Biochemist: The target is a DUF1652 domain-containing protein from Pseudomonas: MTVNTYQAAEEAVKTLEKSFAPLRCVAEVWDYGERIRFRIFDGDDEPLLTVEEIVRKRFSQPAELQAVISTARARLRELGNVLDERSD

The starting antibody Fv is: VH: EVQLVESGGGLVQPGGSLRLSCAASGFTLSDHYMHWVRQAPGKGLEWVASIHADAGITSYADSVKGRFTISADTSKNTAYLQMNSLRAEDTAVYYCARDDLDLDPYDALAYWGQGTLVTVSS VL: DIQMTQSPSSLSASVGDRVTITCRASQSIYKYLAWYQQKPGKAPKLLIYSATNLASGVPSRFSGSRSGTDFTLTISSLQPEDFATYYCQQSYDDPATFGQGTKVEIK

Modelled complex:
Amino acid sequence: MTVNTYQAAEEAVKTLEKSFAPLRCVAEVWDYGERIRFRIFDGDDEPLLTVEEIVRKRFSQPAELQAVISTARARLRELGNVLDERSD
Amino acid sequence: EVQLVESGGGLVQPGGSLRLSCAASGFTLSDHYMHWVRQAPGKGLEWVASIHADAGITSYADSVKGRFTISADTSKNTAYLQMNSLRAEDTAVYYCARDDLDLDPYDALAYWGQGTLVTVSS
Amino acid sequence: DIQMTQSPSSLSASVGDRVTITCRASQSIYKYLAWYQQKPGKAPKLLIYSATNLASGVPSRFSGSRSGTDFTLTISSLQPEDFATYYCQQSYDDPATFGQGTKVEIK
Repeated sequence: MTVNTYQAAEEAVKTLEKSFAPLRCVAEVWDYGERIRFRIFDGDDEPLLTVEEIVRKRFSQPAELQAVISTARARLRELGNVLDERSD
Repeated sequence: EVQLVESGGGLVQPGGSLRLSCAASGFTLSDHYMHWVRQAPGKGLEWVASIHADAGITSYADSVKGRFTISADTSKNTAYLQMNSLRAEDTAVYYCARDDLDLDPYDALAYWGQGTLVTVSS
Repeated sequence: DIQMTQSPSSLSASVGDRVTITCRASQSIYKYLAWYQQKPGKAPKLLIYSATNLASGVPSRFSGSRSGTDFTLTISSLQPEDFATYYCQQSYDDPATFGQGTKVEIK
């Protein structure tokens, strides 16, 4: 019934949490697997960027998730942060 | 400051072709979804096409699939709409627009250009 | 495709009036609705996103609300610069679709 509702969301969380090195990213699933939120921190654990809500259409397809990551990385660079090259 | 400037509109005969440009400044175009939205004279708004150049995503309204191609040139920070096999019903002002990651959902179109007019007429 | 039905198609109002415009979705779109203002010869301007949130720089006389699939834009005290056409847009499902617009005219 709902066993696989979270699979795409959990895979997306794993991808998000490794996509902003060297900055720390924390991501979580909510709304029964239909939404993700994530936050990126500096070295002093101060939030730099918070994305409150990504809906299923944005995280269930790999290319859509890469678009979210690309935009978030651009915002972090605009805030003056240096990011490692993406491994994906 | 984010700015979008469309160009390339004009008068064209049915069956003809035209390429629209959307020059972006104040941000890196390839890191964002870019959209074309059109408005026929005296009518409402219609989404036409979208691109995320870094992710390699394009999408099109059914009314334009197979005739229009959206693309981007990152070296010029510019998006394009190649319009082929034009029809009278394609007559409209064409806007380019960008969403904003801070908005929820981020598909809301926070930034718009001034528009460029395409007239398809014999 | 999700149909967005706006009402009324047009209305006449005076400066200082309270104006209400509605938009109904043909199916659930949750909160994923935006409102735009468009003046003649100009591009649309985002007013409200996620049904209720004011976009940056938008005066507080504008507000949005949601009840199920019914969405409302309210202007609490109409100003001369508010005479325009207003559009709703759903962004829940592709393709994103707009309502047909509501023209607000001076009485």

Structural biologist: Every structure and binding outcome here is computed, not measured.

Biochemist: Numbering sequentially along heavy (H:) and light (L:) chains, with target residues unprefixed, round one is H:Asp107Glu. The aspartate forms a salt bridge with Arg58. Would you call the result stronger or weaker?

Structural biologist: Neither; predicted binding is comparable. Glutamate makes no steady contact, so this bridge seems dispensable. The starting design remains our template.

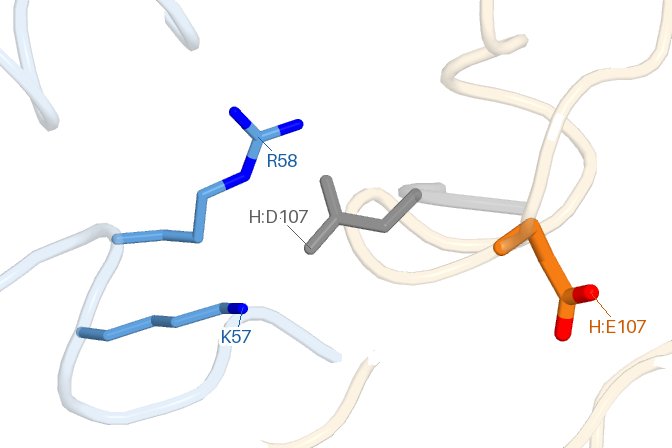
H:Asp107Glu near Lys57 and Arg58, with the old side chain gray, the new one orange and target residues blue. These views use one predicted model apiece and draw its polar contacts as dashes; a bond that most other predictions lack is treated as absent in the text.

Biochemist: In CDR-H2, H:His52 rests against Ala67 and hydrogen-bonds to its backbone. Is H:His52Val likely to strengthen binding?

Structural biologist: No, it probably weakens it greatly. The variant cannot be placed reliably, so I can only suspect that valine lacks the necessary reach and polarity.

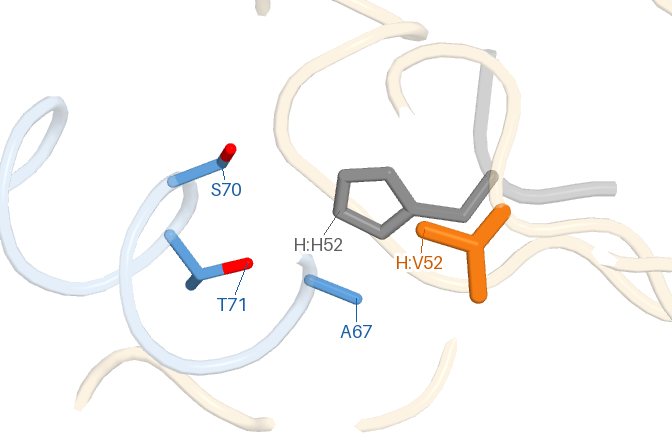
H:His52Val near Ala67, Ser70 and Thr71.

Biochemist: L:Tyr32 in CDR-L1 hydrogen-bonds to Arg35 and Glu53 and lies against Glu53 and Val55. What happens with L:Tyr32Leu?

Structural biologist: Predicted binding is roughly unchanged, so the template stands. Leucine keeps the Val55 contact, while L:Tyr30 picks up both hydrogen bonds, perhaps compensating.

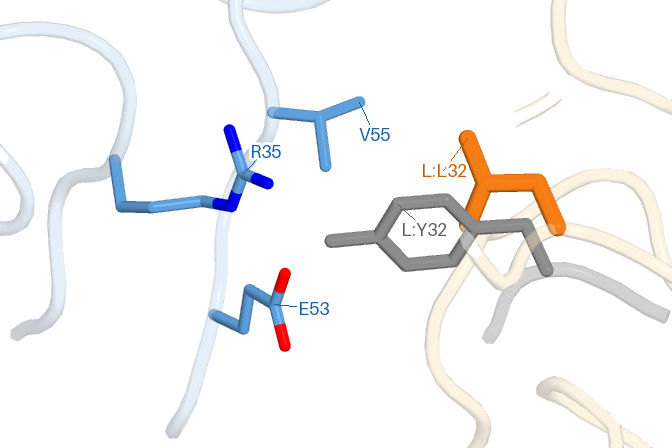
L:Tyr32Leu near Arg35, Glu53 and Val55.

Biochemist: H:Ile57 sits against helical Ala63 and Glu64. Would swapping the template for H:Ile57Met improve our hit?

Structural biologist: No, it is a large predicted setback. Methionine touches the same residues. Elsewhere, L:Ser91 loses its backbone hydrogen bond to Lys57 and other contacts appear, but nothing clearly explains such a drop.

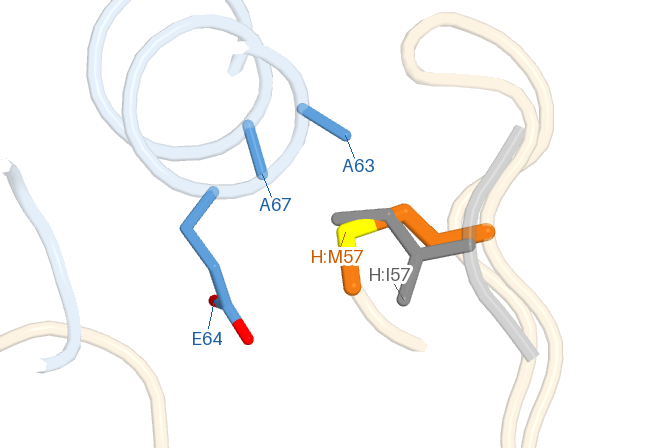
H:Ile57Met near Ala63, Glu64 and Ala67.

Biochemist: Back to L:Tyr32, which meets Arg35, Glu53 and Val55. What verdict would you give L:Tyr32Ser?

Structural biologist: Unfavourable; computed binding goes down. Serine only grazes Val55, and L:Tyr30 does not step in. Since leucine is tolerated, bulk probably matters here.

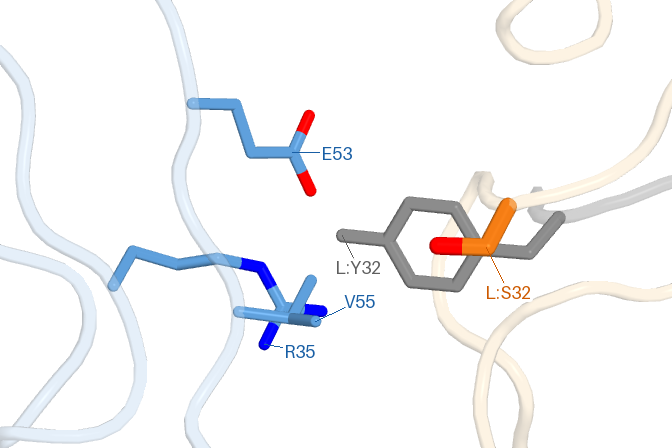
L:Tyr32Ser near Arg35, Glu53 and Val55.

Biochemist: H:Tyr33 in CDR-H1 hydrogen-bonds to Arg58 and Glu64 and leans on Arg58 and Ala67. Is H:Tyr33Asn stronger or weaker?

Structural biologist: Weaker, by prediction. Asparagine holds no lasting contact, and L:Tyr32 stops packing against Glu53. A short polar side chain probably cannot fill the ring's space.

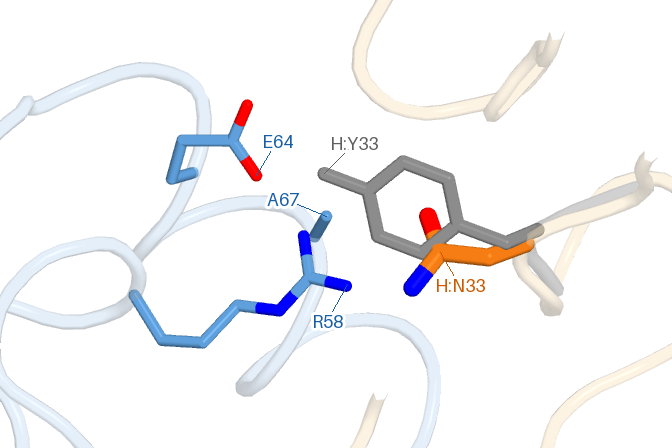
H:Tyr33Asn near Arg58, Glu64 and Ala67.

Biochemist: Is H:Tyr33Ile, replacing that same tyrosine, likely to strengthen binding?

Structural biologist: No, it probably weakens it. Isoleucine also fails to engage, and the antibody shifts, gaining CDR-H3 contacts but losing the H:Asp31 hydrogen bond to Ser70 and the H:His52 bond to Ala67. Hydrophobicity alone seems insufficient.

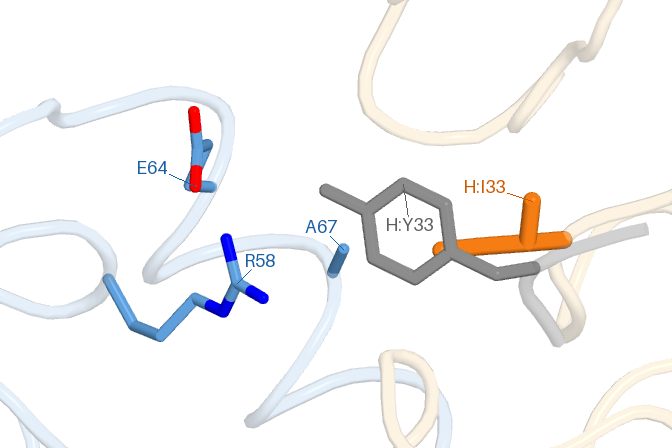
H:Tyr33Ile near Arg58, Glu64 and Ala67.

Biochemist: H:Ala55 in CDR-H2 nestles against Ala67. What happens with H:Ala55Leu?

Structural biologist: Modelled binding gets much weaker. Leucine touches Gln66 and Ala67, but the pose moves, and H:Asp31, H:His52 and H:Asp54 each lose a hydrogen bond to that helix. There is probably too little room.

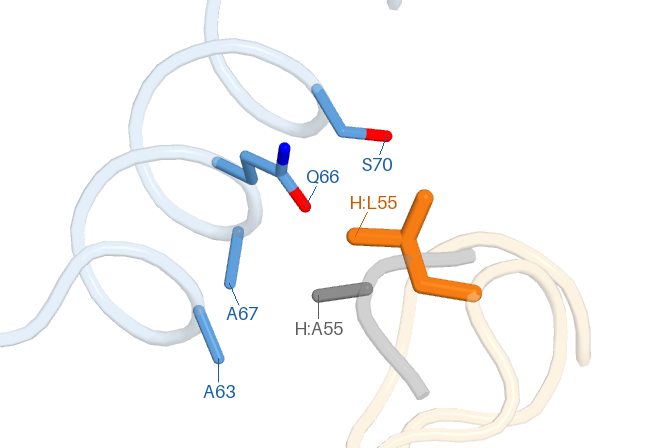
H:Ala55Leu near Ala63, Gln66, Ala67 and Ser70.

Biochemist: Next door, H:Asp54 hydrogen-bonds and packs with Ser70 and forms a salt bridge with Arg86. Would H:Asp54Leu improve on the template?

Structural biologist: No, a predicted setback. Leucine still touches Ser70 but makes neither polar interaction, and H:His52 loses its hydrogen bond. This spot appears to need the carboxylate.

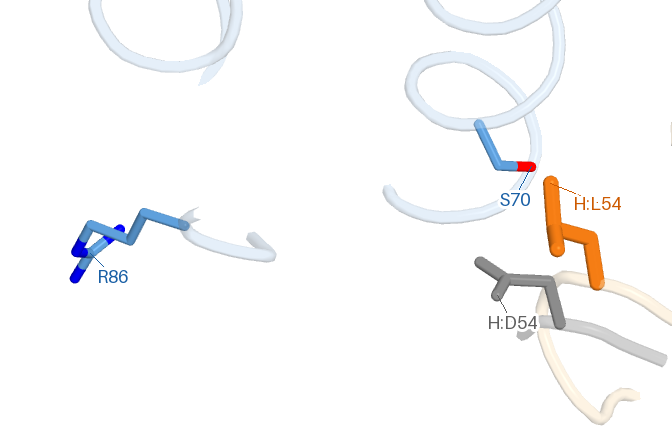
H:Asp54Leu near Ser70 and Arg86.

Biochemist: H:Tyr106 in CDR-H3 lies against Arg58 and Val68. Your verdict on H:Tyr106Asn?

Structural biologist: Neutral; computed binding is flat, and we keep the template. Asparagine touches Val55 and hydrogen-bonds to the backbones of Glu53 and Val55, plausibly offsetting the lost ring.

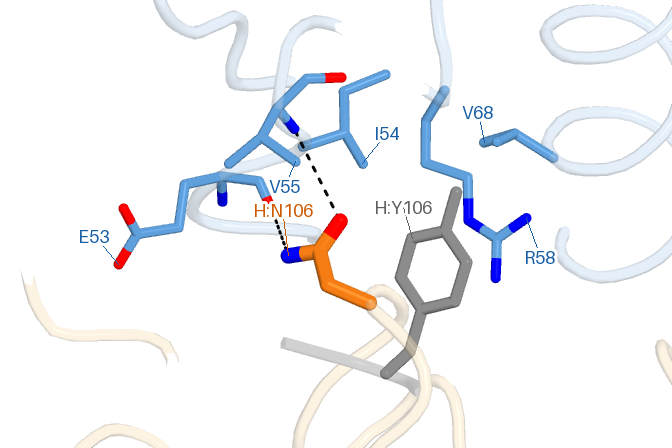
H:Tyr106Asn near Glu53, Ile54, Val55, Arg58 and Val68.

Biochemist: L:Tyr92 in CDR-L3 just brushes Lys57. Would L:Tyr92Thr be stronger or weaker?

Structural biologist: Stronger in the model, and it becomes the template. Threonine has no steady target contact. However, H:Pro105 now meets Val55 and makes a backbone hydrogen bond to Arg58, H:Asp54 bonds to Gln66, and H:Tyr106 leaves Val68. Removing the ring may let CDR-H3 settle differently.

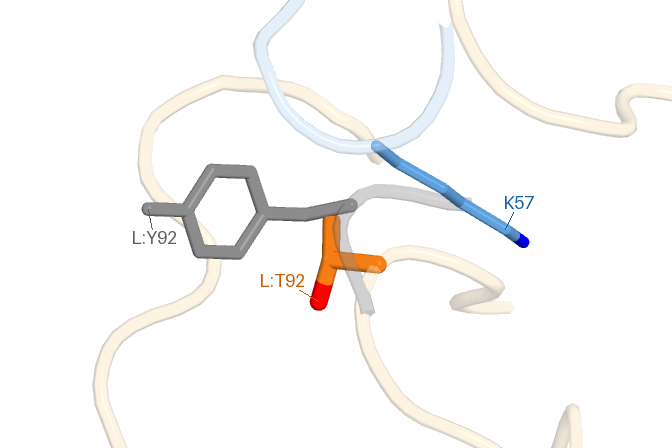
L:Tyr92Thr near Lys57.

Biochemist: H:Asp31 hydrogen-bonds to Ser70, makes a backbone bond with Thr71, touches Ala74 and pairs with Arg77. Is H:Asp31Gln likely to help?

Structural biologist: No, it probably weakens binding sharply. Glutamine keeps Thr71 and Ala74 but loses Ser70 and the salt bridge, while H:Asp54 loses Gln66 and Arg86. The short acid may anchor both loops.

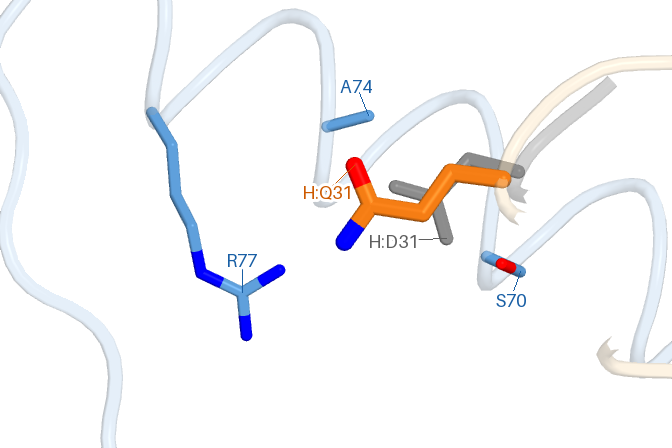
H:Asp31Gln near Ser70, Ala74 and Arg77.

Biochemist: In this template, H:Tyr33 contacts Arg58 and Ala67 and hydrogen-bonds to Glu64. What happens with H:Tyr33Phe?

Structural biologist: Predicted binding improves, so we carry it forward. Phenylalanine keeps only Ala67, and L:Ser91 loses its bond to Lys57, so the contacts don't explain the gain. Given asparagine and isoleucine, I infer that the ring matters and the hydroxyl is expendable.

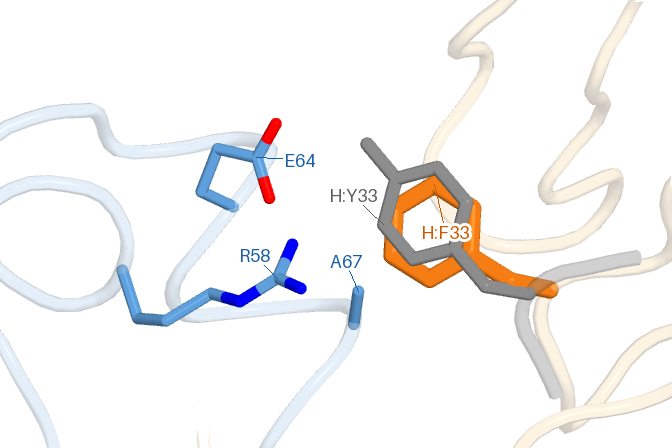
H:Tyr33Phe near Arg58, Glu64 and Ala67.

Biochemist: H:Tyr106 now rests on Val55 and Lys57. Would swapping in H:Tyr106Asp improve our hit?

Structural biologist: No, the model shows a setback. Aspartate finds no stable partner, and H:Pro105 loses its bond to Arg58. Asparagine was tolerated on an earlier template, so the charge may be at fault, despite the basic residues nearby.

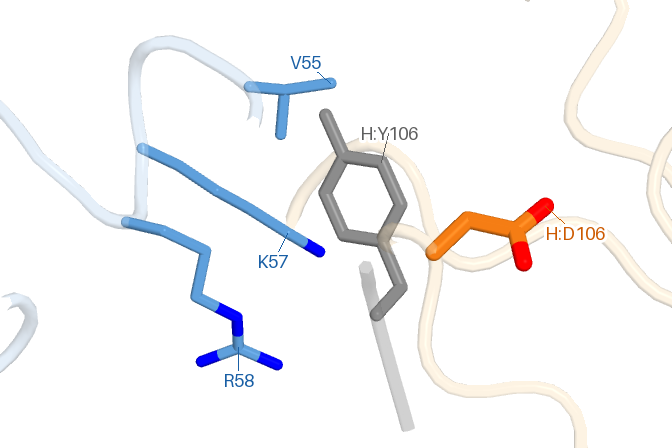
H:Tyr106Asp near Val55, Lys57 and Arg58.

Biochemist: H:Asp102 in CDR-H3 forms a salt bridge with Arg75. What is your verdict on H:Asp102Leu?

Structural biologist: Favourable; predicted binding goes up, and this is the new template. Leucine fits among Leu49 and Val51 on a strand and Thr71, Ala72 and Arg75 on the helix, while H:Leu101 gives up Thr71. Covering this largely nonpolar patch probably outweighs the salt bridge.

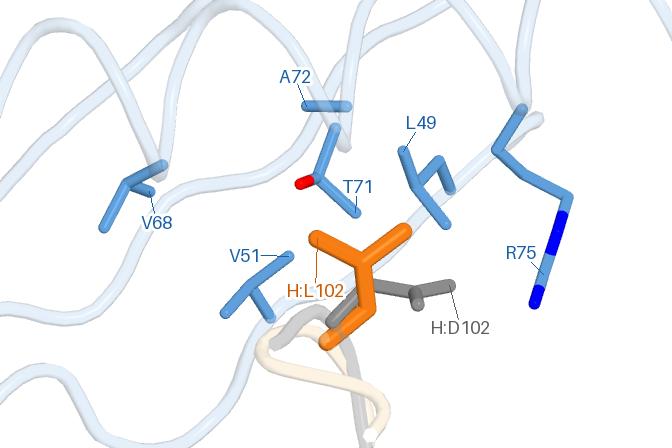
H:Asp102Leu near Leu49, Val51, Val68, Thr71, Ala72 and Arg75.

Biochemist: H:Phe27 in CDR-H1 only skims Glu78. Is H:Phe27Leu stronger or weaker?

Structural biologist: Weaker, as computed. Leucine makes no consistent contact, but so small a loss explains little. Phenylalanine may support the loop's shape.

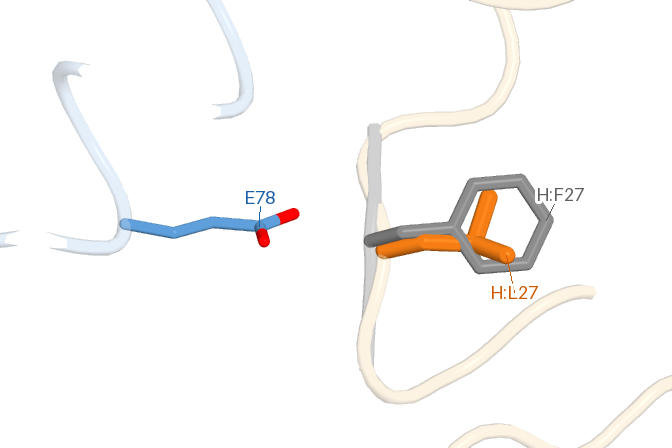
H:Phe27Leu near Glu78.

Biochemist: H:Ala55 now touches Gln66 and Ala67. Is H:Ala55Lys likely to strengthen binding?

Structural biologist: No, it probably weakens it. Lysine keeps Gln66 but brings positive charge close to Arg86, and H:Asp31 and H:Asp54 lose hydrogen bonds. As with leucine, size is a likely problem, perhaps compounded by repulsion.

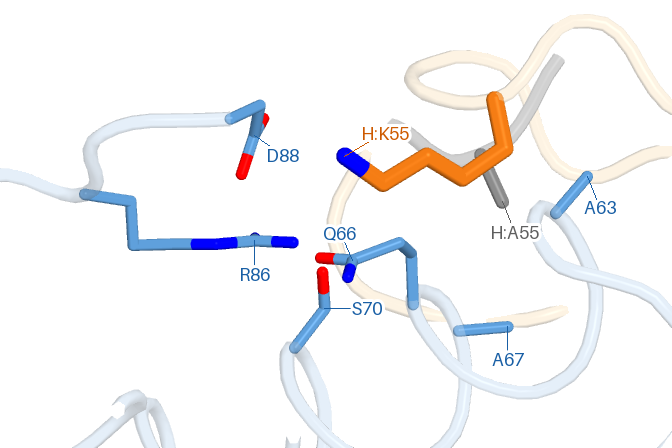
H:Ala55Lys near Ala63, Gln66, Ala67, Ser70, Arg86 and Asp88.

Biochemist: Which design comes out best overall?

Structural biologist: L:Tyr92Thr + H:Tyr33Phe + H:Asp102Leu, with a confidently modelled interface and far better predicted binding than the start: VH: EVQLVESGGGLVQPGGSLRLSCAASGFTLSDHFMHWVRQAPGKGLEWVASIHADAGITSYADSVKGRFTISADTSKNTAYLQMNSLRAEDTAVYYCARDDLLLDPYDALAYWGQGTLVTVSS VL: DIQMTQSPSSLSASVGDRVTITCRASQSIYKYLAWYQQKPGKAPKLLIYSATNLASGVPSRFSGSRSGTDFTLTISSLQPEDFATYYCQQSTDDPATFGQGTKVEIK

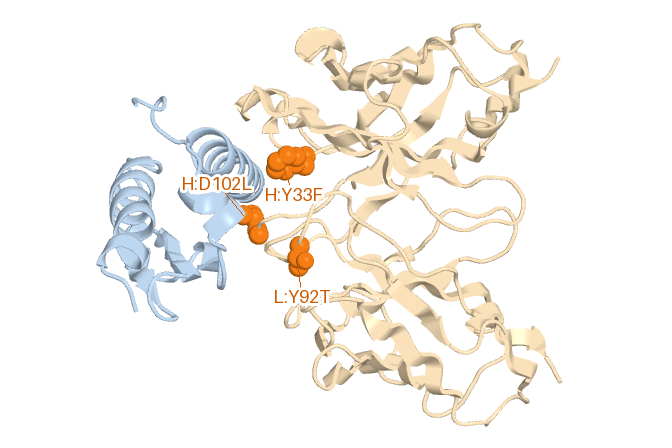
The whole final complex, with the target pale blue, the binder pale orange and mutated side chains as orange spheres.

Biochemist: So what does this target want?

Structural biologist: Along its helix, the predictions favor aspartates at H:31 and H:54, facing Ser70, Arg77 and Arg86, with an aromatic ring at H:33, histidine at H:52 and a small alanine at H:55 around Ala67, and isoleucine at H:57. They favor leucine at H:102 for the nonpolar patch between strand and helix, a bulky residue at L:32 near Glu53 and Val55, and threonine over tyrosine at L:92. They disfavor enlarging H:55, neutralizing either helix-facing aspartate, putting an acid at H:106, or trading H:Phe27 for leucine.